The target is a bacterial phage-related protein, possibly a single domain of it.

Target sequence: MTNQRKLLYWEGSSKKDFKDFPIGVQKDMGVALFVVQLGGMPNSAKPWKGLGPGVYELVEDHRGDAFRAVYSVRIGDAVHVLHAFQKKSKSGIATPQPDVDLIEKRLKSVLARYGAGGRT

Starting nanobody, numbered sequentially along the chain: QVQLVESGGGLVQAGGSLRLSCAASGSIFSINLMGWYRQAPGKERELVAAIARSGREYYADSVKGRFTISRDNAKNTVYLQMNSLKPEDTAVYYCNFYQFYGSYAFGKVDSYWGKGTPVTVSS

Nothing here was measured in the lab: the structures and the effects on binding are all computational predictions.

## Trial 1: positions 54 and 106

The starting nanobody, the first reference, received two swaps: S to N at position 54 in CDR2 and F to D at position 106 in CDR3. S54 had no steady contact, while F106 lay against the target's helical K15 and K19.

Predicted binding was improved, and this design became the reference. D106 formed a salt bridge with K19, N54 grazed the target's D28, and the binder's A105 picked up the contact with K15. An acid plausibly suited the lysines better than a phenyl ring, though neither swap was tested alone.

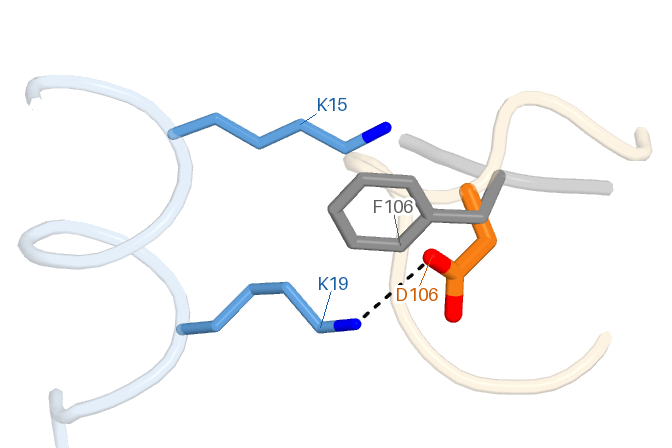
F to D at position 106 beside target K15 and K19, with the old side chain gray, the new one orange and target residues blue. These views use one predicted model apiece and draw its polar contacts as dashes; a bond that most other predictions lack is treated as absent in the text.

## Trial 2: positions 57 and 109

Next came E to I at position 57 in CDR2 and V to P at position 109 in CDR3. E57 made a backbone hydrogen bond to the target's loop residue N43, and V109 rested on its helical F34.

The pair was predicted to diminish binding, so the reference stayed. Both contacts survived, and the binder's Y98 and W113 even gained contacts with target N3. The contacts did not explain the loss.

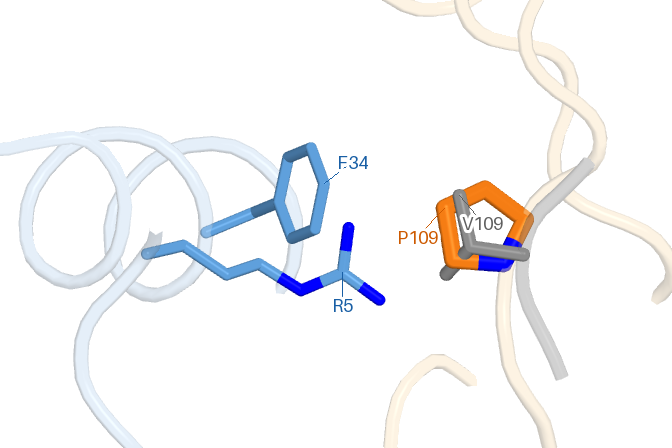
V to P at position 109, with target R5 and F34.

## Trial 3: positions 57 and 98

E to I at position 57 was now paired with Y to R at position 98 in CDR3. E57 had its backbone bond to target N43, and Y98 covered target F34 and L38.

Predicted binding was reduced. I57 only brushed N43, while R98 kept F34, lost L38 and came close to the target's R5. Repulsion between the arginines may have mattered in this pose, but I57, shared with the previous trial, was also a suspect.

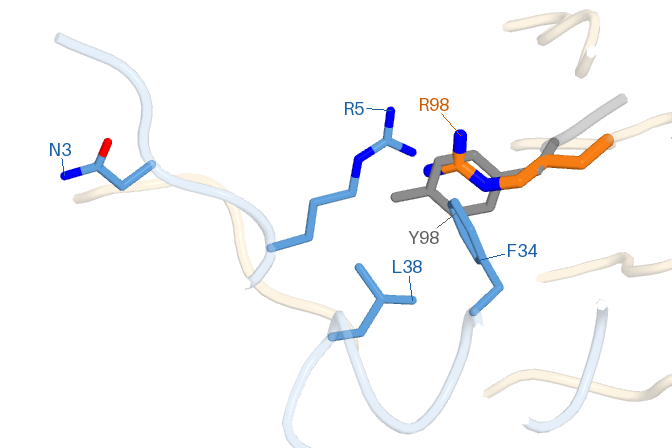
Y to R at position 98, with target N3, R5, F34 and L38.

## Trial 4: positions 33 and 58

The swaps were L to F at position 33 in CDR1 and Y to G at position 58 in CDR2. The binder's L33 sat on target F34 and V35, and Y58 lay across V35 and the loop residue P42.

Predicted binding fell sharply. F33 kept the leucine's contacts and added V31, but G58 hardly reached V35 and M41, and the binder's F100 lost target V31. Removing the ring at 58 probably left a hydrophobic patch uncovered, although the bulkier F33 could have contributed.

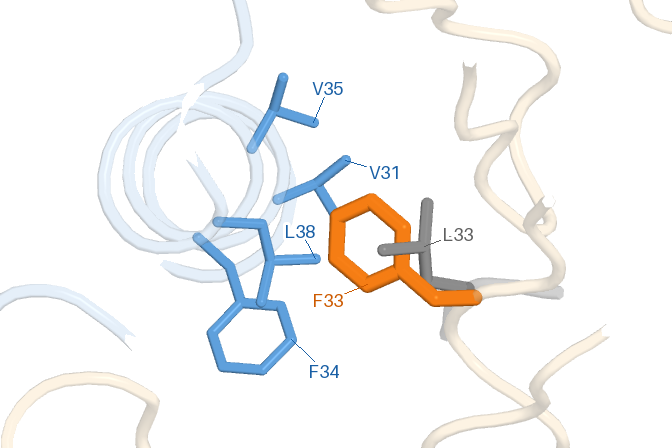
L to F at position 33, with target V31, F34, V35 and L38.

## Trial 5: positions 103 and 109

This trial combined S to D at position 103 with V to P at position 109, both in CDR3. S103 hydrogen-bonded to target Q26, and V109 touched F34.

Together they were predicted to boost binding, and both were carried into the new reference. D103 formed a salt bridge with target K19, and P109 stayed on F34. The binder's Y104 moved off target L8, W10 and G30 toward I23 and Q26. The charge pair may have resettled the loop, with proline perhaps stiffening it. Since P109 also appeared in trial 2, it was no guarantee of a gain.

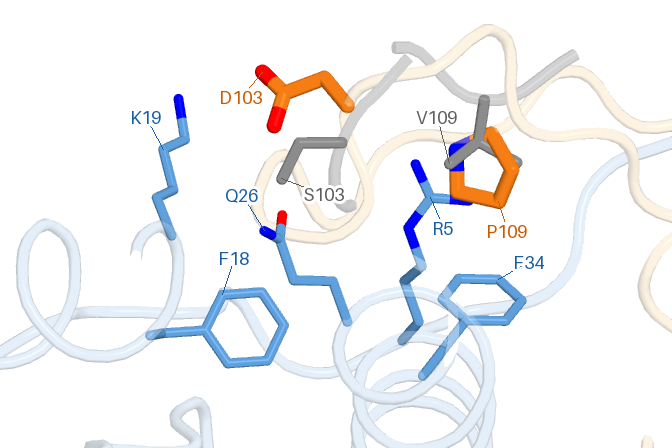
S to D at position 103 and V to P at position 109, with target R5, F18, K19, Q26 and F34.

## Trial 6: positions 100 and 107

CDR3 received F to N at position 100 and G to R at position 107. F100 lay on the target's V31 and F34, and G107 made a backbone hydrogen bond to its Q37.

The result was a large drop in predicted binding. Neither new residue held a steady contact. The binder's D106 gained salt bridges with target K15 and K19, but these apparently could not make up for the lost aromatic packing and backbone bond.

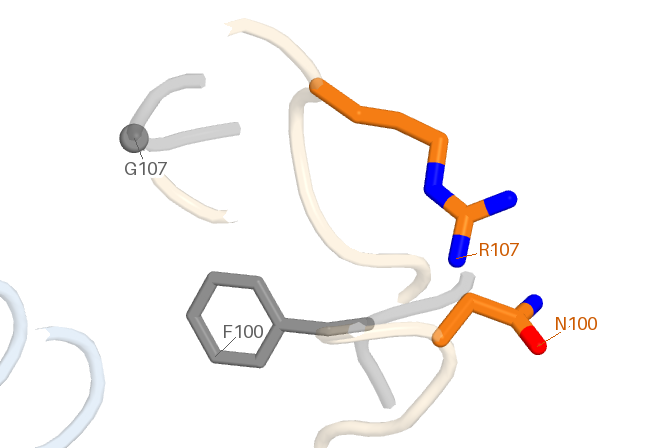
F to N at position 100 and G to R at position 107, with the old binder laid onto the new pose and no target residue near enough to draw.

## Trial 7: positions 107 and 108

Two CDR3 neighbors changed: G to Q at position 107 and K to D at position 108. G107 had its backbone bond to target Q37, and K108 only skimmed target R5.

These swaps were predicted to diminish binding. D108 did form a salt bridge with R5, and Q107 leaned on F34, but the bond to Q37 disappeared. Glycine may allow a backbone shape here that other residues adopt poorly.

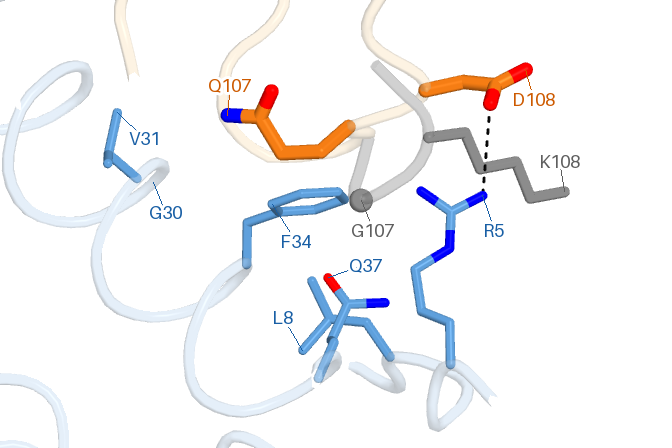
G to Q at position 107 and K to D at position 108, with target R5, L8, G30, V31, F34 and Q37.

## Trial 8: positions 56 and 100

Here the swaps were R to Q at position 56 in CDR2 and F to H at position 100. R56 formed a salt bridge with E60 on a target strand, and F100 covered target V31 and F34.

Predicted binding was greatly reduced. Q56 made only glancing contact with N43 and S44, and H100 with F34. Neutral glutamine cannot form the salt bridge, and histidine is probably too polar for that hydrophobic face. Either loss could have dominated.

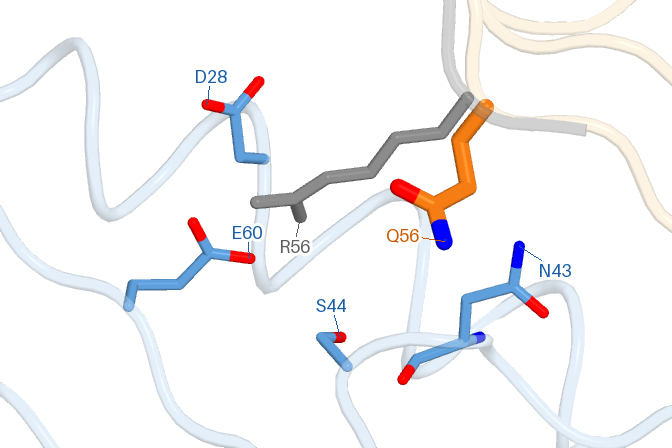
R to Q at position 56, with target D28, N43, S44 and E60.

## Trial 9: positions 104 and 107

Y to F at position 104 came with G to W at position 107. Y104 rested on the target's helical I23, Q26 and K27, while G107 bonded to Q37.

A steep loss of binding was predicted. F104 kept the tyrosine's packing partners, whereas W107 lay against target G30 without the backbone bond. That pointed toward position 107, where arginine and glutamine had also lost this bond, though the missing hydroxyl at 104 could not be cleared.

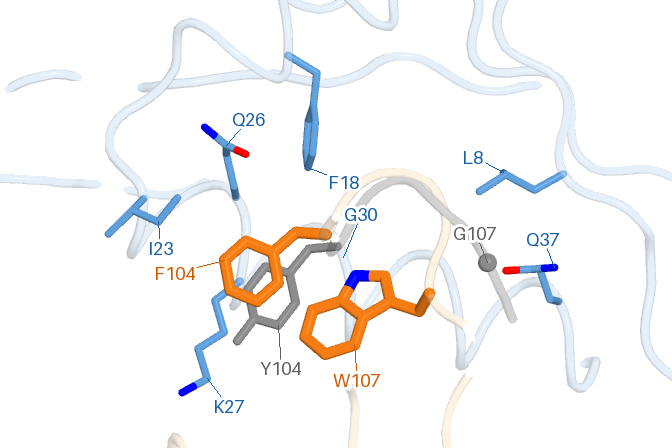
Y to F at position 104 and G to W at position 107, with target L8, F18, I23, Q26, K27, G30 and Q37.

## Trial 10: positions 58 and 105

The swaps were Y to R at position 58 and A to W at position 105 in CDR3. Y58 touched target V35 and P42. A105 nestled among target W10, K15 and F18, with a backbone hydrogen bond to W10.

Predicted binding dropped heavily. The complex could not be modelled with confidence, so no new contacts could be trusted. Tryptophan may have overfilled the alanine's niche, and arginine was probably a poor match for the hydrophobic patch.

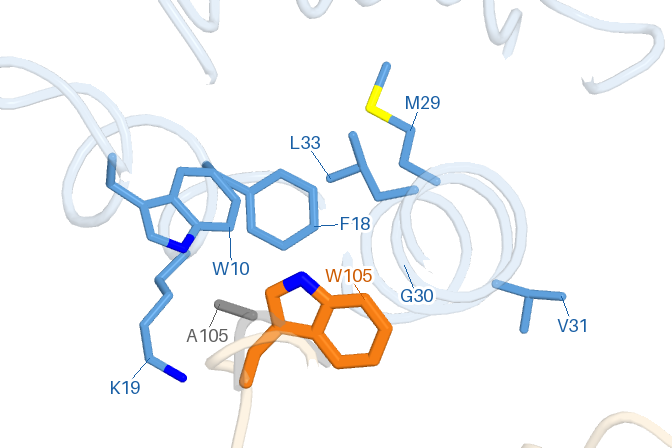
A to W at position 105, with target W10, F18, K19, M29, G30, V31 and L33.

## Trial 11: positions 56 and 105

This trial made R to K at position 56 and A to V at position 105. R56 paired with target E60, and A105 bonded to W10 while touching W10, K15 and F18.

Even these modest changes were predicted to diminish binding. K56 kept the salt bridge. V105 still touched W10 and F18 but lost K15 and the backbone bond, and the binder's Y104 left target I23 and Q26. A branched side chain may have pushed the loop out of its seat.

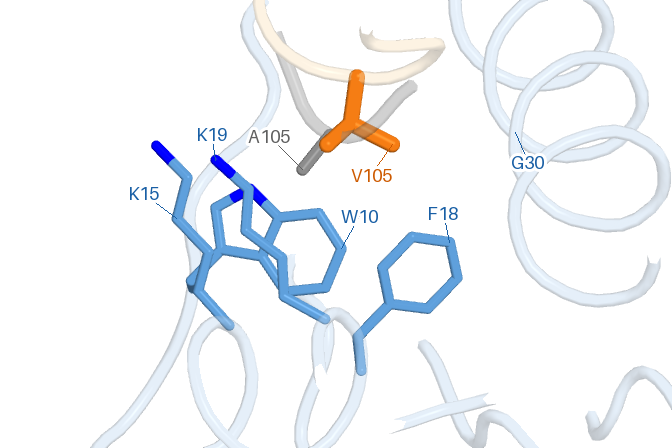
A to V at position 105, with target W10, K15, F18, K19 and G30.

## Trial 12: positions 33 and 54

L to R at position 33 was combined with N to I at position 54. In the reference, the binder's L33 touched target V31, F34 and V35, and N54 hydrogen-bonded to target D28.

Predicted binding was much reduced, and no reliable pose emerged. Both swaps plausibly mismatched their surroundings: one put a charge against hydrophobic residues, and the other put a hydrocarbon beside an acid.

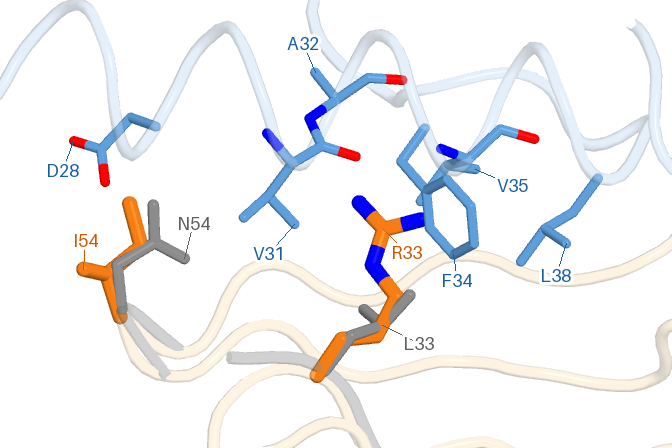
L to R at position 33 and N to I at position 54, laid onto the earlier design's pose, with target D28, V31, A32, F34, V35 and L38.

## Trial 13: positions 58 and 98

The swaps were Y to F at position 58 and Y to R at position 98. Y58 lay on target V35 and P42, and Y98 on F34 and L38.

This combination was predicted to boost binding and became the reference. F58 reached A32 and M41 as well as V35 and P42. R98 kept F34, without the close approach to R5 seen in trial 3, and the binder's framework residues Y37 and L47 took over L38. The hydrogen bonds from N54 to target D28 and from G107 to target Q37 were lost. Dropping the hydroxyl may have let the ring at 58 settle further into its hydrophobic patch, but that swap was not isolated.

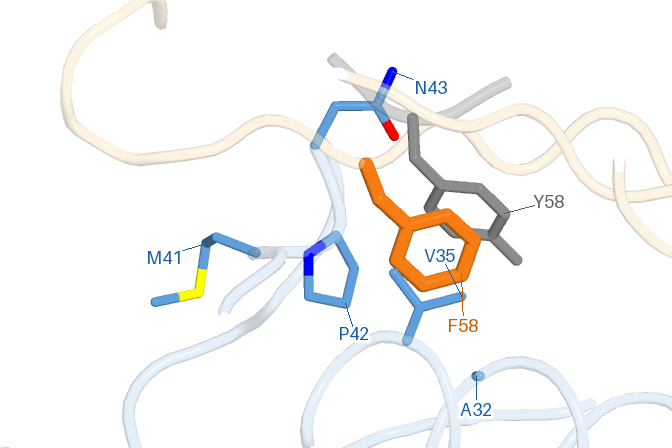
Y to F at position 58, with target A32, V35, M41, P42 and N43.

## Trial 14: positions 57 and 59

CDR2 received E to T at position 57 and Y to F at position 59. E57 and Y59 made backbone-to-backbone hydrogen bonds with target N43 and M41, respectively, and E57 also leaned on N43.

Predicted binding declined severely. T57 kept its backbone bond and added another hydrogen bond to N43, but F59 only grazed G40 and M41. The binder's Y37 and L47 also let go of target L38. These side chains may have helped position the backbone against the target loop.

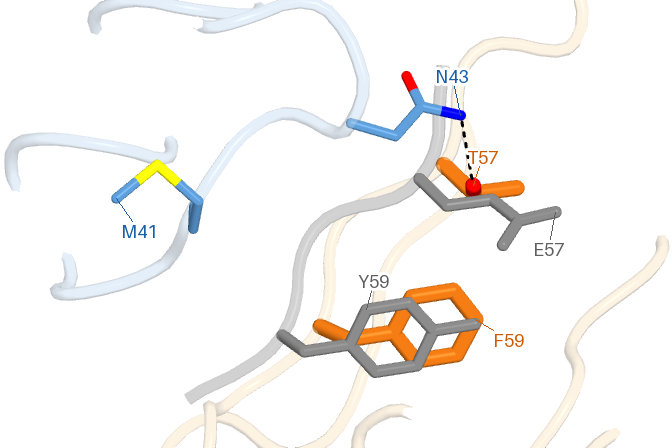
E to T at position 57 and Y to F at position 59, with target M41 and N43.

## Trial 15: positions 32 and 103

N to V at position 32 in CDR1 came with D to N at position 103. N32 lightly touched target K27 and V31, and D103 held the salt bridge to K19.

The pair was predicted to diminish binding greatly. V32 settled against V31, but N103 scarcely reached K19, and several CDR2 contacts with the target's M41 to N43 loop vanished. Asparagine has nearly aspartate's shape, so the missing charge was a likely cause, though V32 may have disturbed CDR2.

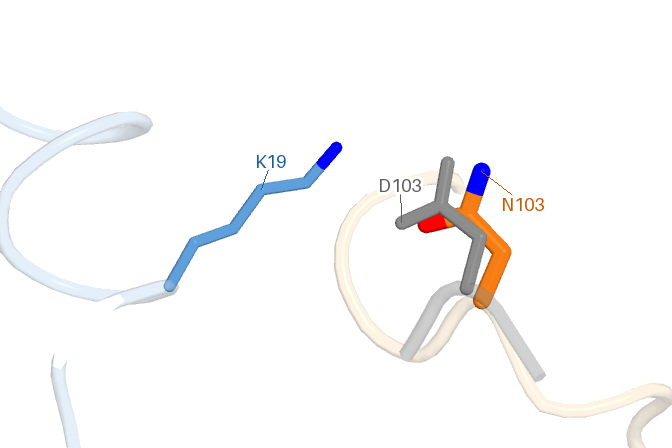
D to N at position 103, with target K19.

## Trial 16: positions 58 and 59

The swaps were F to W at position 58 and Y to S at position 59. F58 covered target A32, V35, M41 and P42, and Y59 had its backbone bond to M41.

Predicted binding was reduced. W58 kept the phenylalanine's partners, but S59 had no steady contact, and the binder's Y37 lost target L38. As in trial 14, replacing Y59 coincided with losing the bond to M41, which suggested a supporting role for the tyrosine.

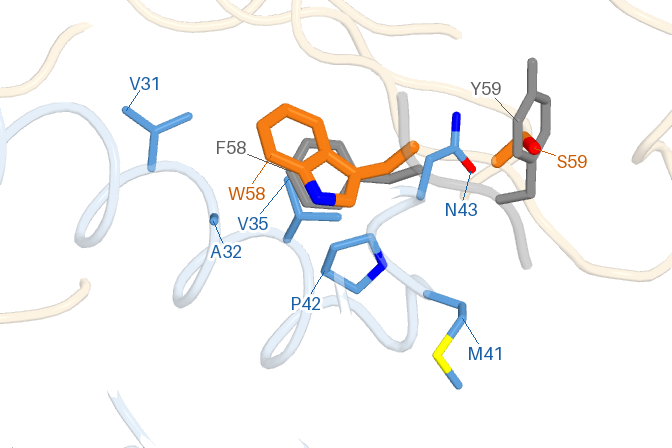
F to W at position 58 and Y to S at position 59, with target V31, A32, V35, M41, P42 and N43.

## Trial 17: positions 100 and 105

F to P at position 100 was paired with A to V at position 105. F100 sat on target V31 and F34, and A105 occupied its niche by W10, K15 and F18.

A large reduction in binding was predicted, and the model found no dependable pose. Proline removed the aromatic ring and may have bent CDR3, probably compounding the strain suspected for valine in trial 11.

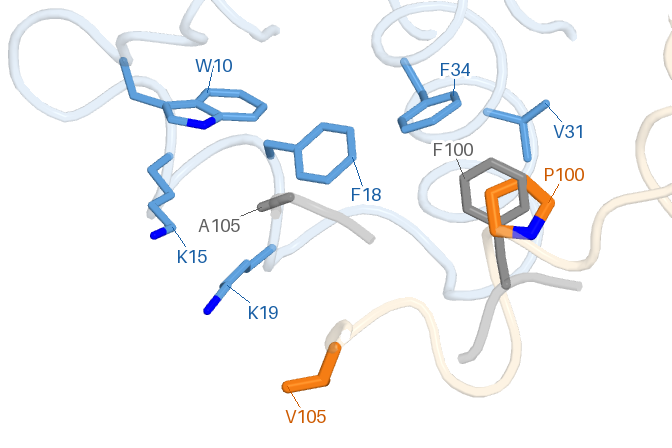
F to P at position 100 and A to V at position 105, laid onto the earlier design's pose, with target W10, K15, F18, K19, V31 and F34.

## What this target wants

The best design was that of trial 13, carrying N54, F58, R98, D103, D106 and P109. Its interface was modelled confidently, and its predicted binding was greatly improved over the start.

Final sequence: QVQLVESGGGLVQAGGSLRLSCAASGSIFSINLMGWYRQAPGKERELVAAIARNGREFYADSVKGRFTISRDNAKNTVYLQMNSLKPEDTAVYYCNFRQFYGDYADGKPDSYWGKGTPVTVSS

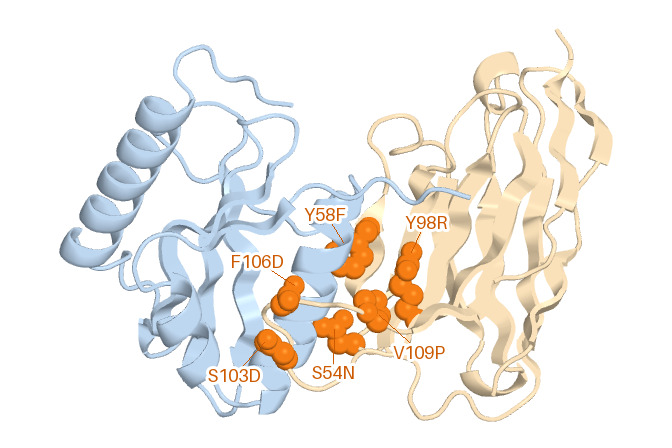
The final complex, with the target pale blue, the binder pale orange and the side chains that differ from the start as orange spheres.

Because every trial paired two swaps, preferences at single positions remained inferences. The predictions favored hydrophobic cover for the target's V31, F34, V35 and L38, supplied by the binder's L33, F100, P109 and framework Y37 and L47. They also favored phenylalanine at 58, between that helix and the target's M41 and P42, flanked by E57 and Y59 to pair backbones with the target loop.

Around this core, the predictions favored an acid at binder position 103 for target K19, arginine at 56 for E60, and a polar residue at 54 near D28. D106 was retained but had no steady contact in the final model. CDR3 fared best with Y104 on the target's I23, Q26 and K27, a small alanine at 105 against W10, and glycine at 107, whose backbone ended up bonded to target R5.

The changes to avoid, on these predictions, were polar residues or proline at 100, arginine at 33, glycine or arginine at 58, added bulk at 105 or 107, loss of the charge at 56 or 103, and replacement of E57 or Y59. New salt bridges did not rescue designs that gave up core packing or backbone bonds.